Side-chain replacements in a minibinder against a nucleotidyltransferase family protein

The target is a nucleotidyltransferase family protein from the Rhizobium/Agrobacterium group, or possibly one domain of it.

Target sequence: MTRRLGETSVSTATLDRLVTKRAAKHLREFGREVTAQFGDRVTSIKLFGSRARGDARRDSDYDVVVFIDSTDSRRSIDHVLSDLAYPHIVAGIDIQPFSVPLNFLERPDSPSLAVRVRREGVELL

Its binding site spans helices, strands and loops, and faces two helices of a 64-residue minibinder.

Starting design: SKEEERKELKEILRRTKARAKEYRRKIKKYIKRGEFGGDAEYVLKKKAELDREIVDIKGDLFML

This is the structural model for those sequences.
């Protein structure tokens, strides 16, 4: 086990303030699994939506966006993400992941959802 | 047009999310009861299929 001084980063500390400890554990594990699957092509994995805003209902899902630089189709990447999410869903943590291009949030014509993710997104790792 | 496509996708998303929530409620009942037989597996599989549809639609809307 190799750990940096302090086991909580700024991103992980923020996640712990928004979700239960159990949900945070599942979300971090999902993030590590995504990174293991796609490597350096993944630059950011963010929780967004009602869970990140703090206005989620008990049965709200966990919306996760994965920023990735890949030549694979978005649908192909998203199916892998769904497969990685499945064990967490079985455990009761309903992770809803999809991927987007790295530069999408910087585009001036980004839709309102993209603006919201930039504003309220919380790193999983 | 993009506006027509966006409206259609939002409506499909709404309906698909409602169906997924019904299956989620069933899954929670099975977990609470400790019931993991074939009915629970079927419900989990249907939920997974709906989740994939949901994320496909969300990605399409995000990129539209």
């Amino acid at each position: 086990m190799t750990r940096r001084l302090g086991e909580t980063s700024v991103s992980t500390a923020t996640l712990d303030r928004l979700v239960t400890k159990r949900a945070a554990k599942h979300l971090r594990e999902f993030g590590r699994e995504v990174t293991a699957q796609f490597g350096d092509r993944v630059t950011s994995i963010k929780l967004f939506g009602s869970r990140a805003r703090g206005d989620a209902r008990r049965d709200s899902d966990y919306d996760v966006v994965v920023f990735i630089d890949s030549t694979d189709s978005r649908r192909s990447i998203d199916h892998v993400l769904s497969d990685l999410a499945y064990p967490h869903i079985v455990a009761g943590i309903d992770i809803q992941p999809f991927s987007v291009p790295l530069n999408f949030l910087e585009r001036p014509d980004s839709p309102s959802l993209a603006v919201r993710v930039r504003r309220e997104g919380v790193e999983l790792l | 047009s993009k506006e027509e496509e966006r409206k259609e996708l939002k409506e499909i998303l709404r309906r698909t999310k409602a169906r997924a929530k019904e299956y989620r409620r069933k899954i929670k009942k099975y977990i609470k009861r400790g019931e993991f037989g074939g009915d629970a597996e079927y419900v989990l599989k249907k939920k997974a299929e709906l989740d994939r549809e949901i994320v496909d639609i969300k990605g399409d809307l995000f990129m539209l």

On the target, strand residues Q96, P97 and F98 form the middle of the site, beside a helix running from R74 to V90. Target D59, D61, D63 and D94 supply negative charge, while V100, F104 and L113 form a hydrophobic patch. Replacements are always in the binder, and each variant is compared with the working design, the best one so far. All structures and binding outcomes here are computed predictions, not experimental measurements.

1. The first variant combines D60E, L61Y and F62M in the second helix. D60 forms salt bridges with target R74 and R75, L61 has no steady partner, and F62 lies against target F98 and the hydrophobic patch. The variant ranks lower than the starting design, which is kept. It cannot be placed reliably on the target, so contacts offer no explanation.

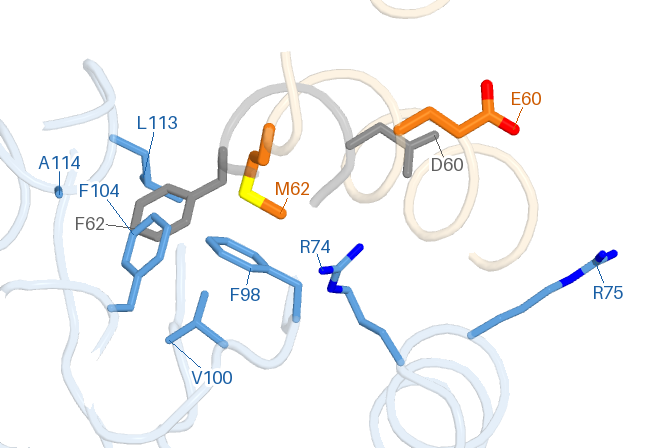
F62M and D60E near target R74, R75, F98 and F104, with old side chains gray, new ones orange and target residues blue. Throughout, dashed lines are the polar contacts of just the one model drawn; the text goes by what most predictions agree on, which may be fewer bonds.

2. I54V shortens a residue that grazes target Q96, and D56Y replaces an aspartate paired with target R75. Computed binding goes up, and this becomes the working design. V54 still only grazes target Q96, whereas Y56 rests against target R75 and D78. Binder R52 and the G59 backbone gain hydrogen bonds to target H79 and R74, respectively. The broad ring plausibly repays the lost salt bridge by covering more of the target helix.

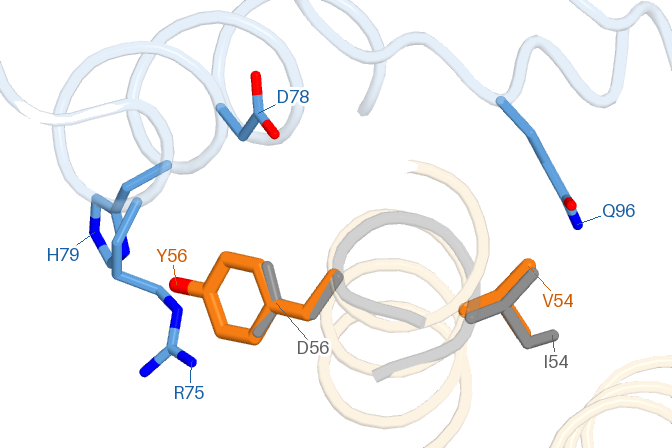
D56Y and I54V beside target R75, D78, H79 and Q96.

3. V55Y and F62I alter two nonpolar contacts: V55 sits against target D78 and Q96 to F98, and F62 covers the hydrophobic patch. The result is a large predicted loss, and both are dropped. No dependable binding geometry emerges, though tyrosine may be too bulky for the space valine occupies.

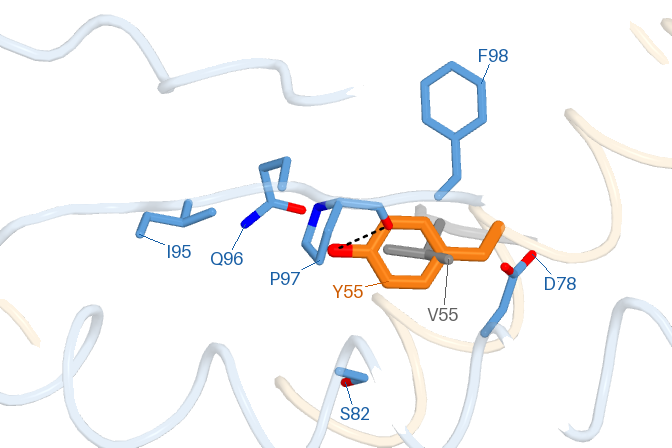
V55Y among target D78, S82, Q96, P97 and F98.

4. R24N, A48K and F62V come next. R24, in the first helix, touches target D59 and pairs with D94; A48 meets target Y86, and F62 the hydrophobic patch. Predicted affinity is lower. K48 gains a salt bridge to target D83, but N24 hardly reaches its partners, and V62 retains only target F104 from the patch while its backbone bonds to target R107. Binder K58 also loses target D61. These losses may together outweigh the additions.

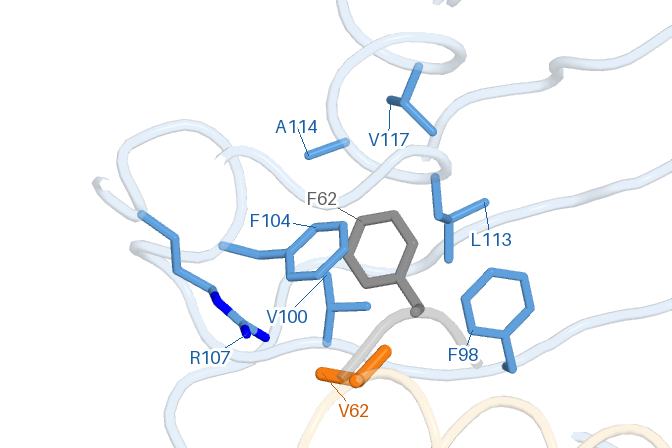
F62V with target F98, V100, F104, R107 and L113.

5. This variant carries R24G, K58I and M63A. R24 pairs with target D94, K58 pairs with target D61 and D63 while lying on F98, and M63 touches target R74, P101 and F104. It ranks far lower, with no trustworthy placement. Lost charge pairs, reduced packing and a helix-weakening glycine could each contribute.

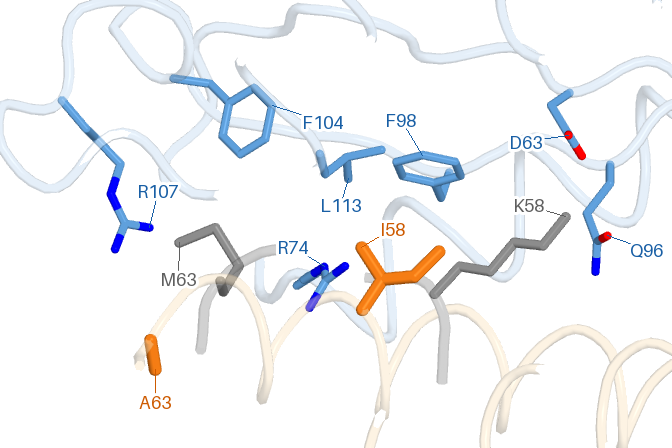
K58I and M63A near target D63, R74, F98 and F104.

6. K47Y replaces a lysine paired with target D94, and F62L changes the ring on the hydrophobic patch. The combination is computed to be unfavorable, so the working design stands. The new contacts are uncertain, but removing a positive charge beside an aspartate is one possible cost.

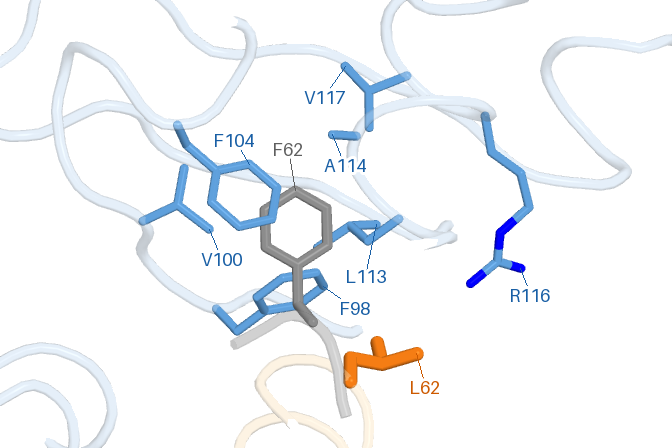
F62L beside target F98, V100, F104 and L113.

7. V55T, K58L and F62M change residues that all touch target F98. V55 also meets target D78, Q96 and P97, K58 pairs with target D61 and D63, and F62 covers the patch. Predicted affinity is higher, and all three are carried forward. T55 hydrogen-bonds to the backbone of target P97, L58 keeps target F98 without the salt bridges, and M62 contacts target V100, P101 and F104. Threonine may help by adding a hydroxyl to a valine-like shape, although its effect is not isolated.

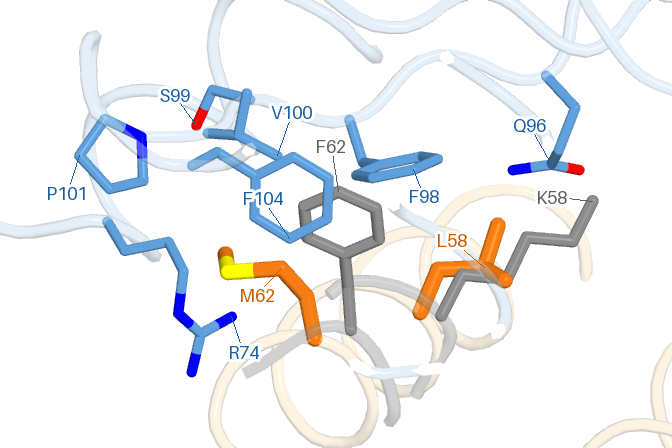
F62M and K58L with target F98, V100, P101 and F104.

8. K17Y, L44Y and L58A are made together. K17 lies at the fringe of target D61 and D63, L44 rests on target V90, and L58 on target F98. Computed binding goes down sharply, and the binder's position is left unresolved. Alanine may leave target F98 uncovered, or either tyrosine may fit poorly.

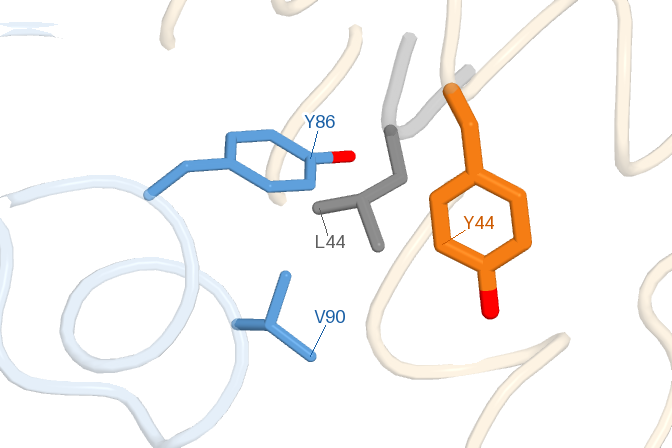
L44Y next to target Y86 and V90.

9. L44R changes the leucine on target V90, while T55S removes a methyl group from the threonine against target D78, P97 and F98. The pair ranks lower and is not kept. R44 lies against target Y86 and hydrogen-bonds to it; S55 stays near target D78 and F98 but loses the bond to the P97 backbone. Threonine's branch may be what holds its hydroxyl in position.

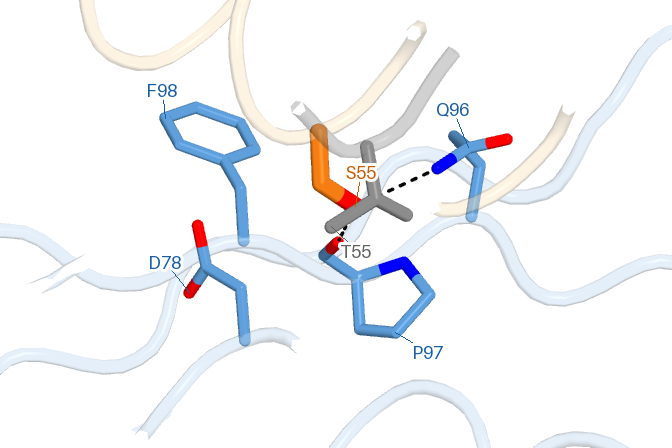
T55S among target D78, Q96, P97 and F98.

10. The next variant combines R19E, R24F, I31N and M62A. R19 and I31 lack steady partners, R24 bonds to target D94 and the I89 backbone, and M62 touches target V100, P101 and F104. A predicted gain makes this the working design. F24 spreads over target I89, G92 and D94, and N31 hydrogen-bonds to the backbone of target V90. A62 keeps target F104 and bonds through its backbone to target R107, while E19 has no steady contact. Better fit along the first helix may be responsible, and a large residue at 62 appears dispensable here.

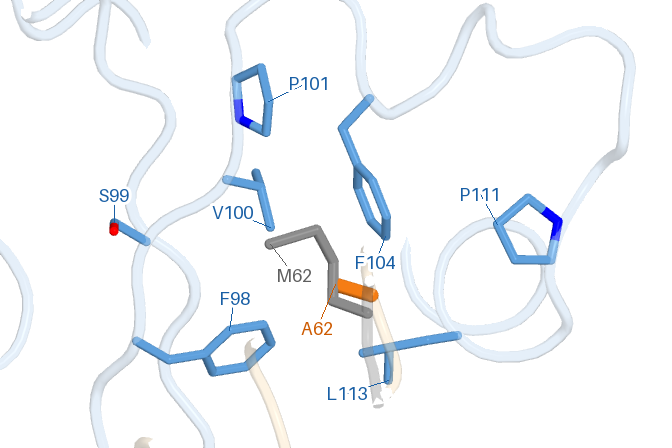
M62A near target F98, V100, P101 and F104.

11. F24T removes the ring from target I89, G92 and D94, and K28W replaces a lysine that only skims target R58 and D59. This is computed to be unfavorable. T24 hydrogen-bonds to target D94, and W28 covers target G92 and D94. Neither reaches target I89, which suggests that a ring one helical turn along is an incomplete substitute.

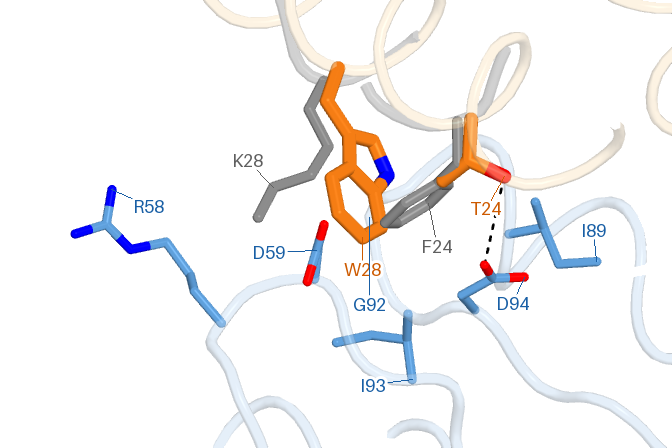
F24T and K28W with target R58, D59, I89, G92 and D94.

12. F24K, R25K and M63Y alter the same ring, an arginine paired with target D59, and a methionine whose backbone bonds to target R107. Computed binding goes down. K24 pairs with target D94 and bonds to the D59 backbone, and Y63 touches target R74 and P101. However, K25 has no steady partner, and binder K17 loses its salt bridges to target D61 and D63. The new contacts apparently do not offset these losses and the missing ring.

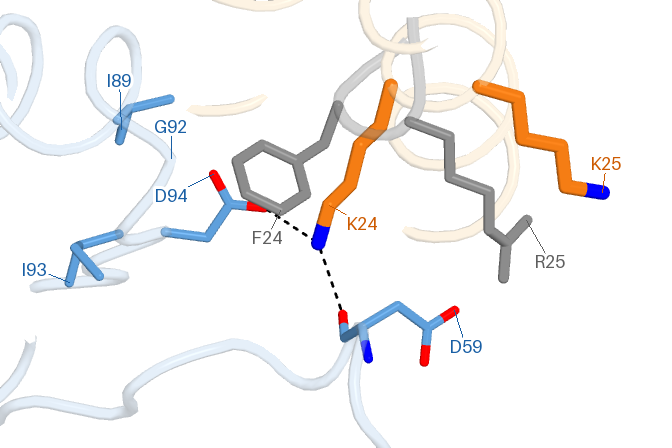
F24K and R25K beside target D59, I89, G92 and D94.

13. D51N and G59S both lie in the second helix. D51 hydrogen-bonds to target Q96 but sits near the similarly charged target D94, and G59 scarcely meets target R74 and F98. The variant ranks higher, and both replacements are kept. N51 hydrogen-bonds to target D94 and Q96, while S59 touches target R74 and bonds to D78. The amide probably relieves repulsion, and serine offers a hydroxyl where glycine has no side chain; either could underlie the gain.

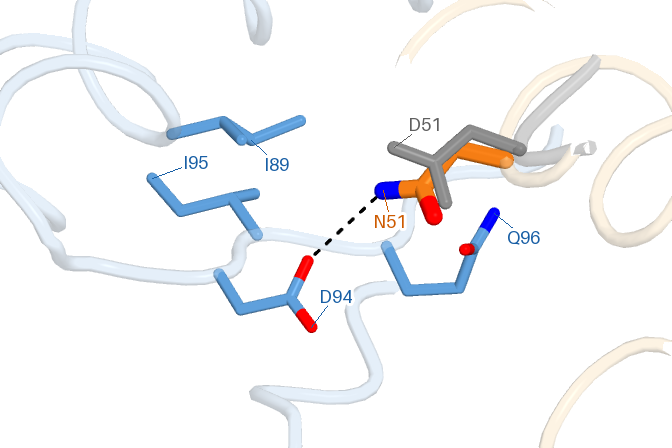
D51N among target I89, D94, I95 and Q96.

14. T55N and Y56K change neighbors: T55 touches target D78 and F98 and bonds to Q96 and the P97 backbone, while Y56 lies on target R75 and D78. Predicted affinity is much lower. N55 keeps the bond to target P97 and adds one to S82, but gives up Q96 and F98. K56 puts positive charge beside target R75. Repulsion and poorer packing are both likely costs.

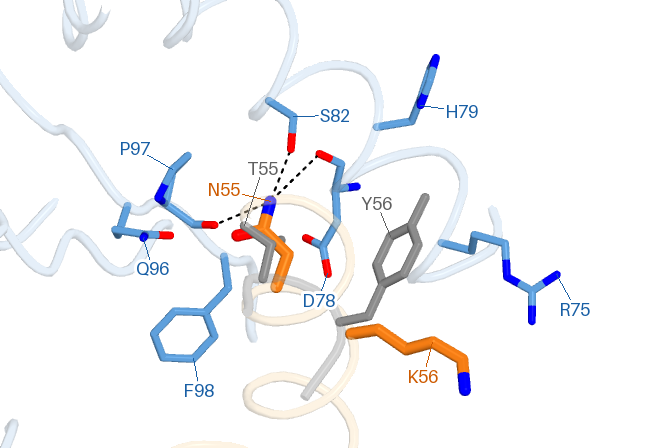
T55N and Y56K with target R75, D78, S82, P97 and F98.

15. L44R returns, now with A48G. L44 by this stage only brushes target Y86 and V90, and A48 rests on target Y86. The pair is computed to be favorable and enters the working design. R44 lies against target V90 and bonds through its backbone to Y86, while G48 makes little contact. Since L44R also occurs in the lower-ranked variant 9, context seems to matter; removing the methyl at 48 may let the helix settle differently against target Y86.

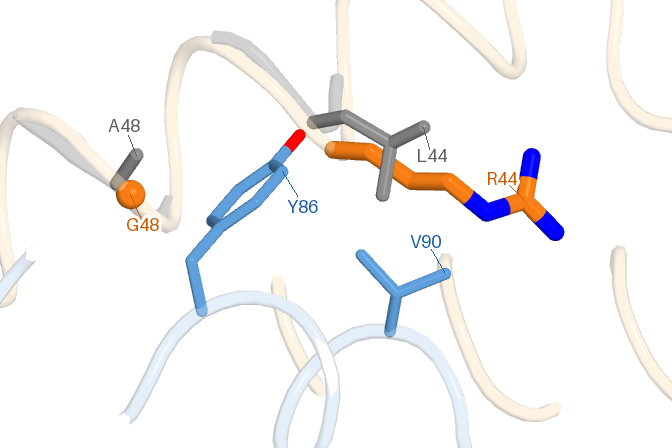
L44R and A48G beside target Y86 and V90.

16. F24D replaces the ring on target I89, G92 and D94, and I27Q changes a residue at the edge of target I89 and V90. A large predicted loss follows. D24 sits near target D94, Q27 has no steady partner, and binder K17 loses target D61 and D63, although binder K21 picks up the former. Exchanging a packed ring for a repelling charge is the likeliest cause.

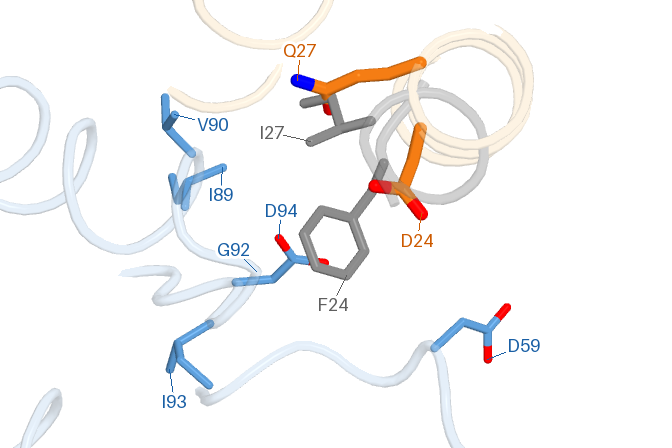
F24D and I27Q near target I89, V90, G92 and D94.

17. I27V and K45E affect marginal contacts, I27 with target I89 and V90, and K45 with target Y86. Computed binding is essentially unchanged, and the working design is retained. V27 remains peripheral, the E45 backbone bonds to target Y86, and binder S59 no longer rests on target R74. Neither replaced side chain seems to carry much of the interface.

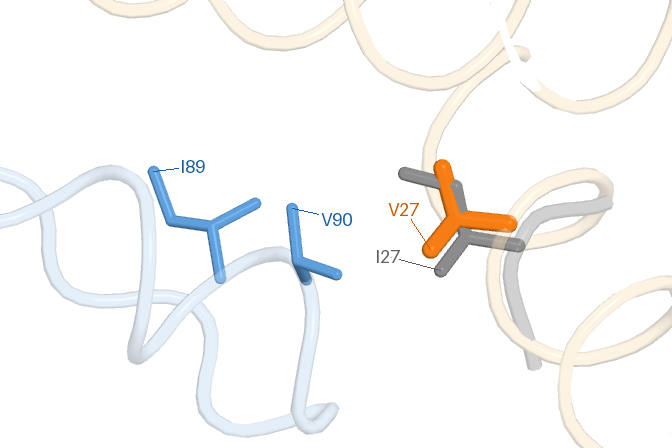
I27V next to target I89 and V90.

18. Y56H and D60S both face target R75: Y56 lies on it and on target D78 while bonding to H79, and D60 forms a salt bridge with it. The variant ranks about level and is not adopted. H56 touches and hydrogen-bonds to target R75, S60 has no steady partner, and binder T55 gains a bond to target S82. The new bonds may roughly balance the lost contacts.

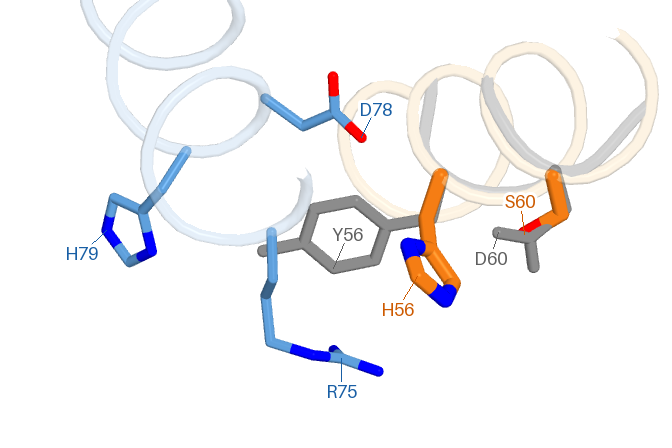
Y56H and D60S with target R75, D78 and H79.

The best design overall is variant 15, which ranks far above the start and has a confidently predicted interface. It carries R19E, R24F, I31N, L44R, A48G, D51N, I54V, V55T, D56Y, K58L, G59S and F62A.

Final design: SKEEERKELKEILRRTKAEAKEYFRKIKKYNKRGEFGGDAEYVRKKKGELNREVTYILSDLAML

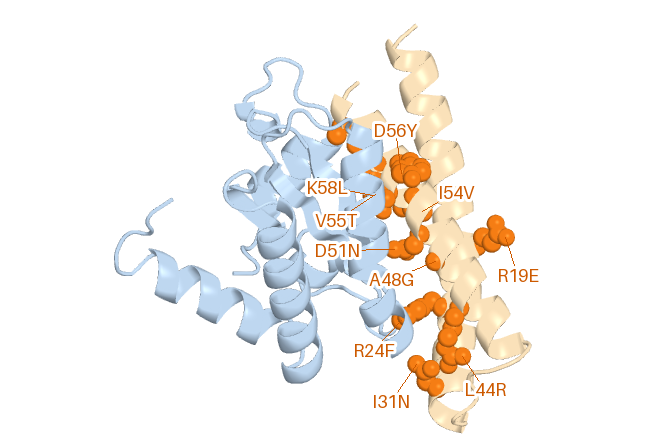
The whole final complex, with the target pale blue, the binder pale orange and side chains that differ from the start as orange spheres.

Because every variant combines replacements, preferences at single positions remain inferences. At the center, the predictions favor compact, neutral hydrogen-bonding residues: binder N51, T55 and S59 reach the target backbone at I95, P97 and S99, respectively. Around them, they favor a ring at 56 against target R75, leucine at 58 on target F98, and phenylalanine at 24 over target I89, G92 and D94. Binder N31 and R44, the latter accompanied by G48, engage the end of the target helix, while binder K17, K47 and R52 complement target aspartates. Alanine can suffice at 62.

The predictions argue against like charges, whether an acid at 24 or 51 near target D94 or a lysine at 56 near target R75. They also disfavor variants that remove the ring at 24, cut 58 back to alanine, or place at 55 a side chain smaller or larger than threonine.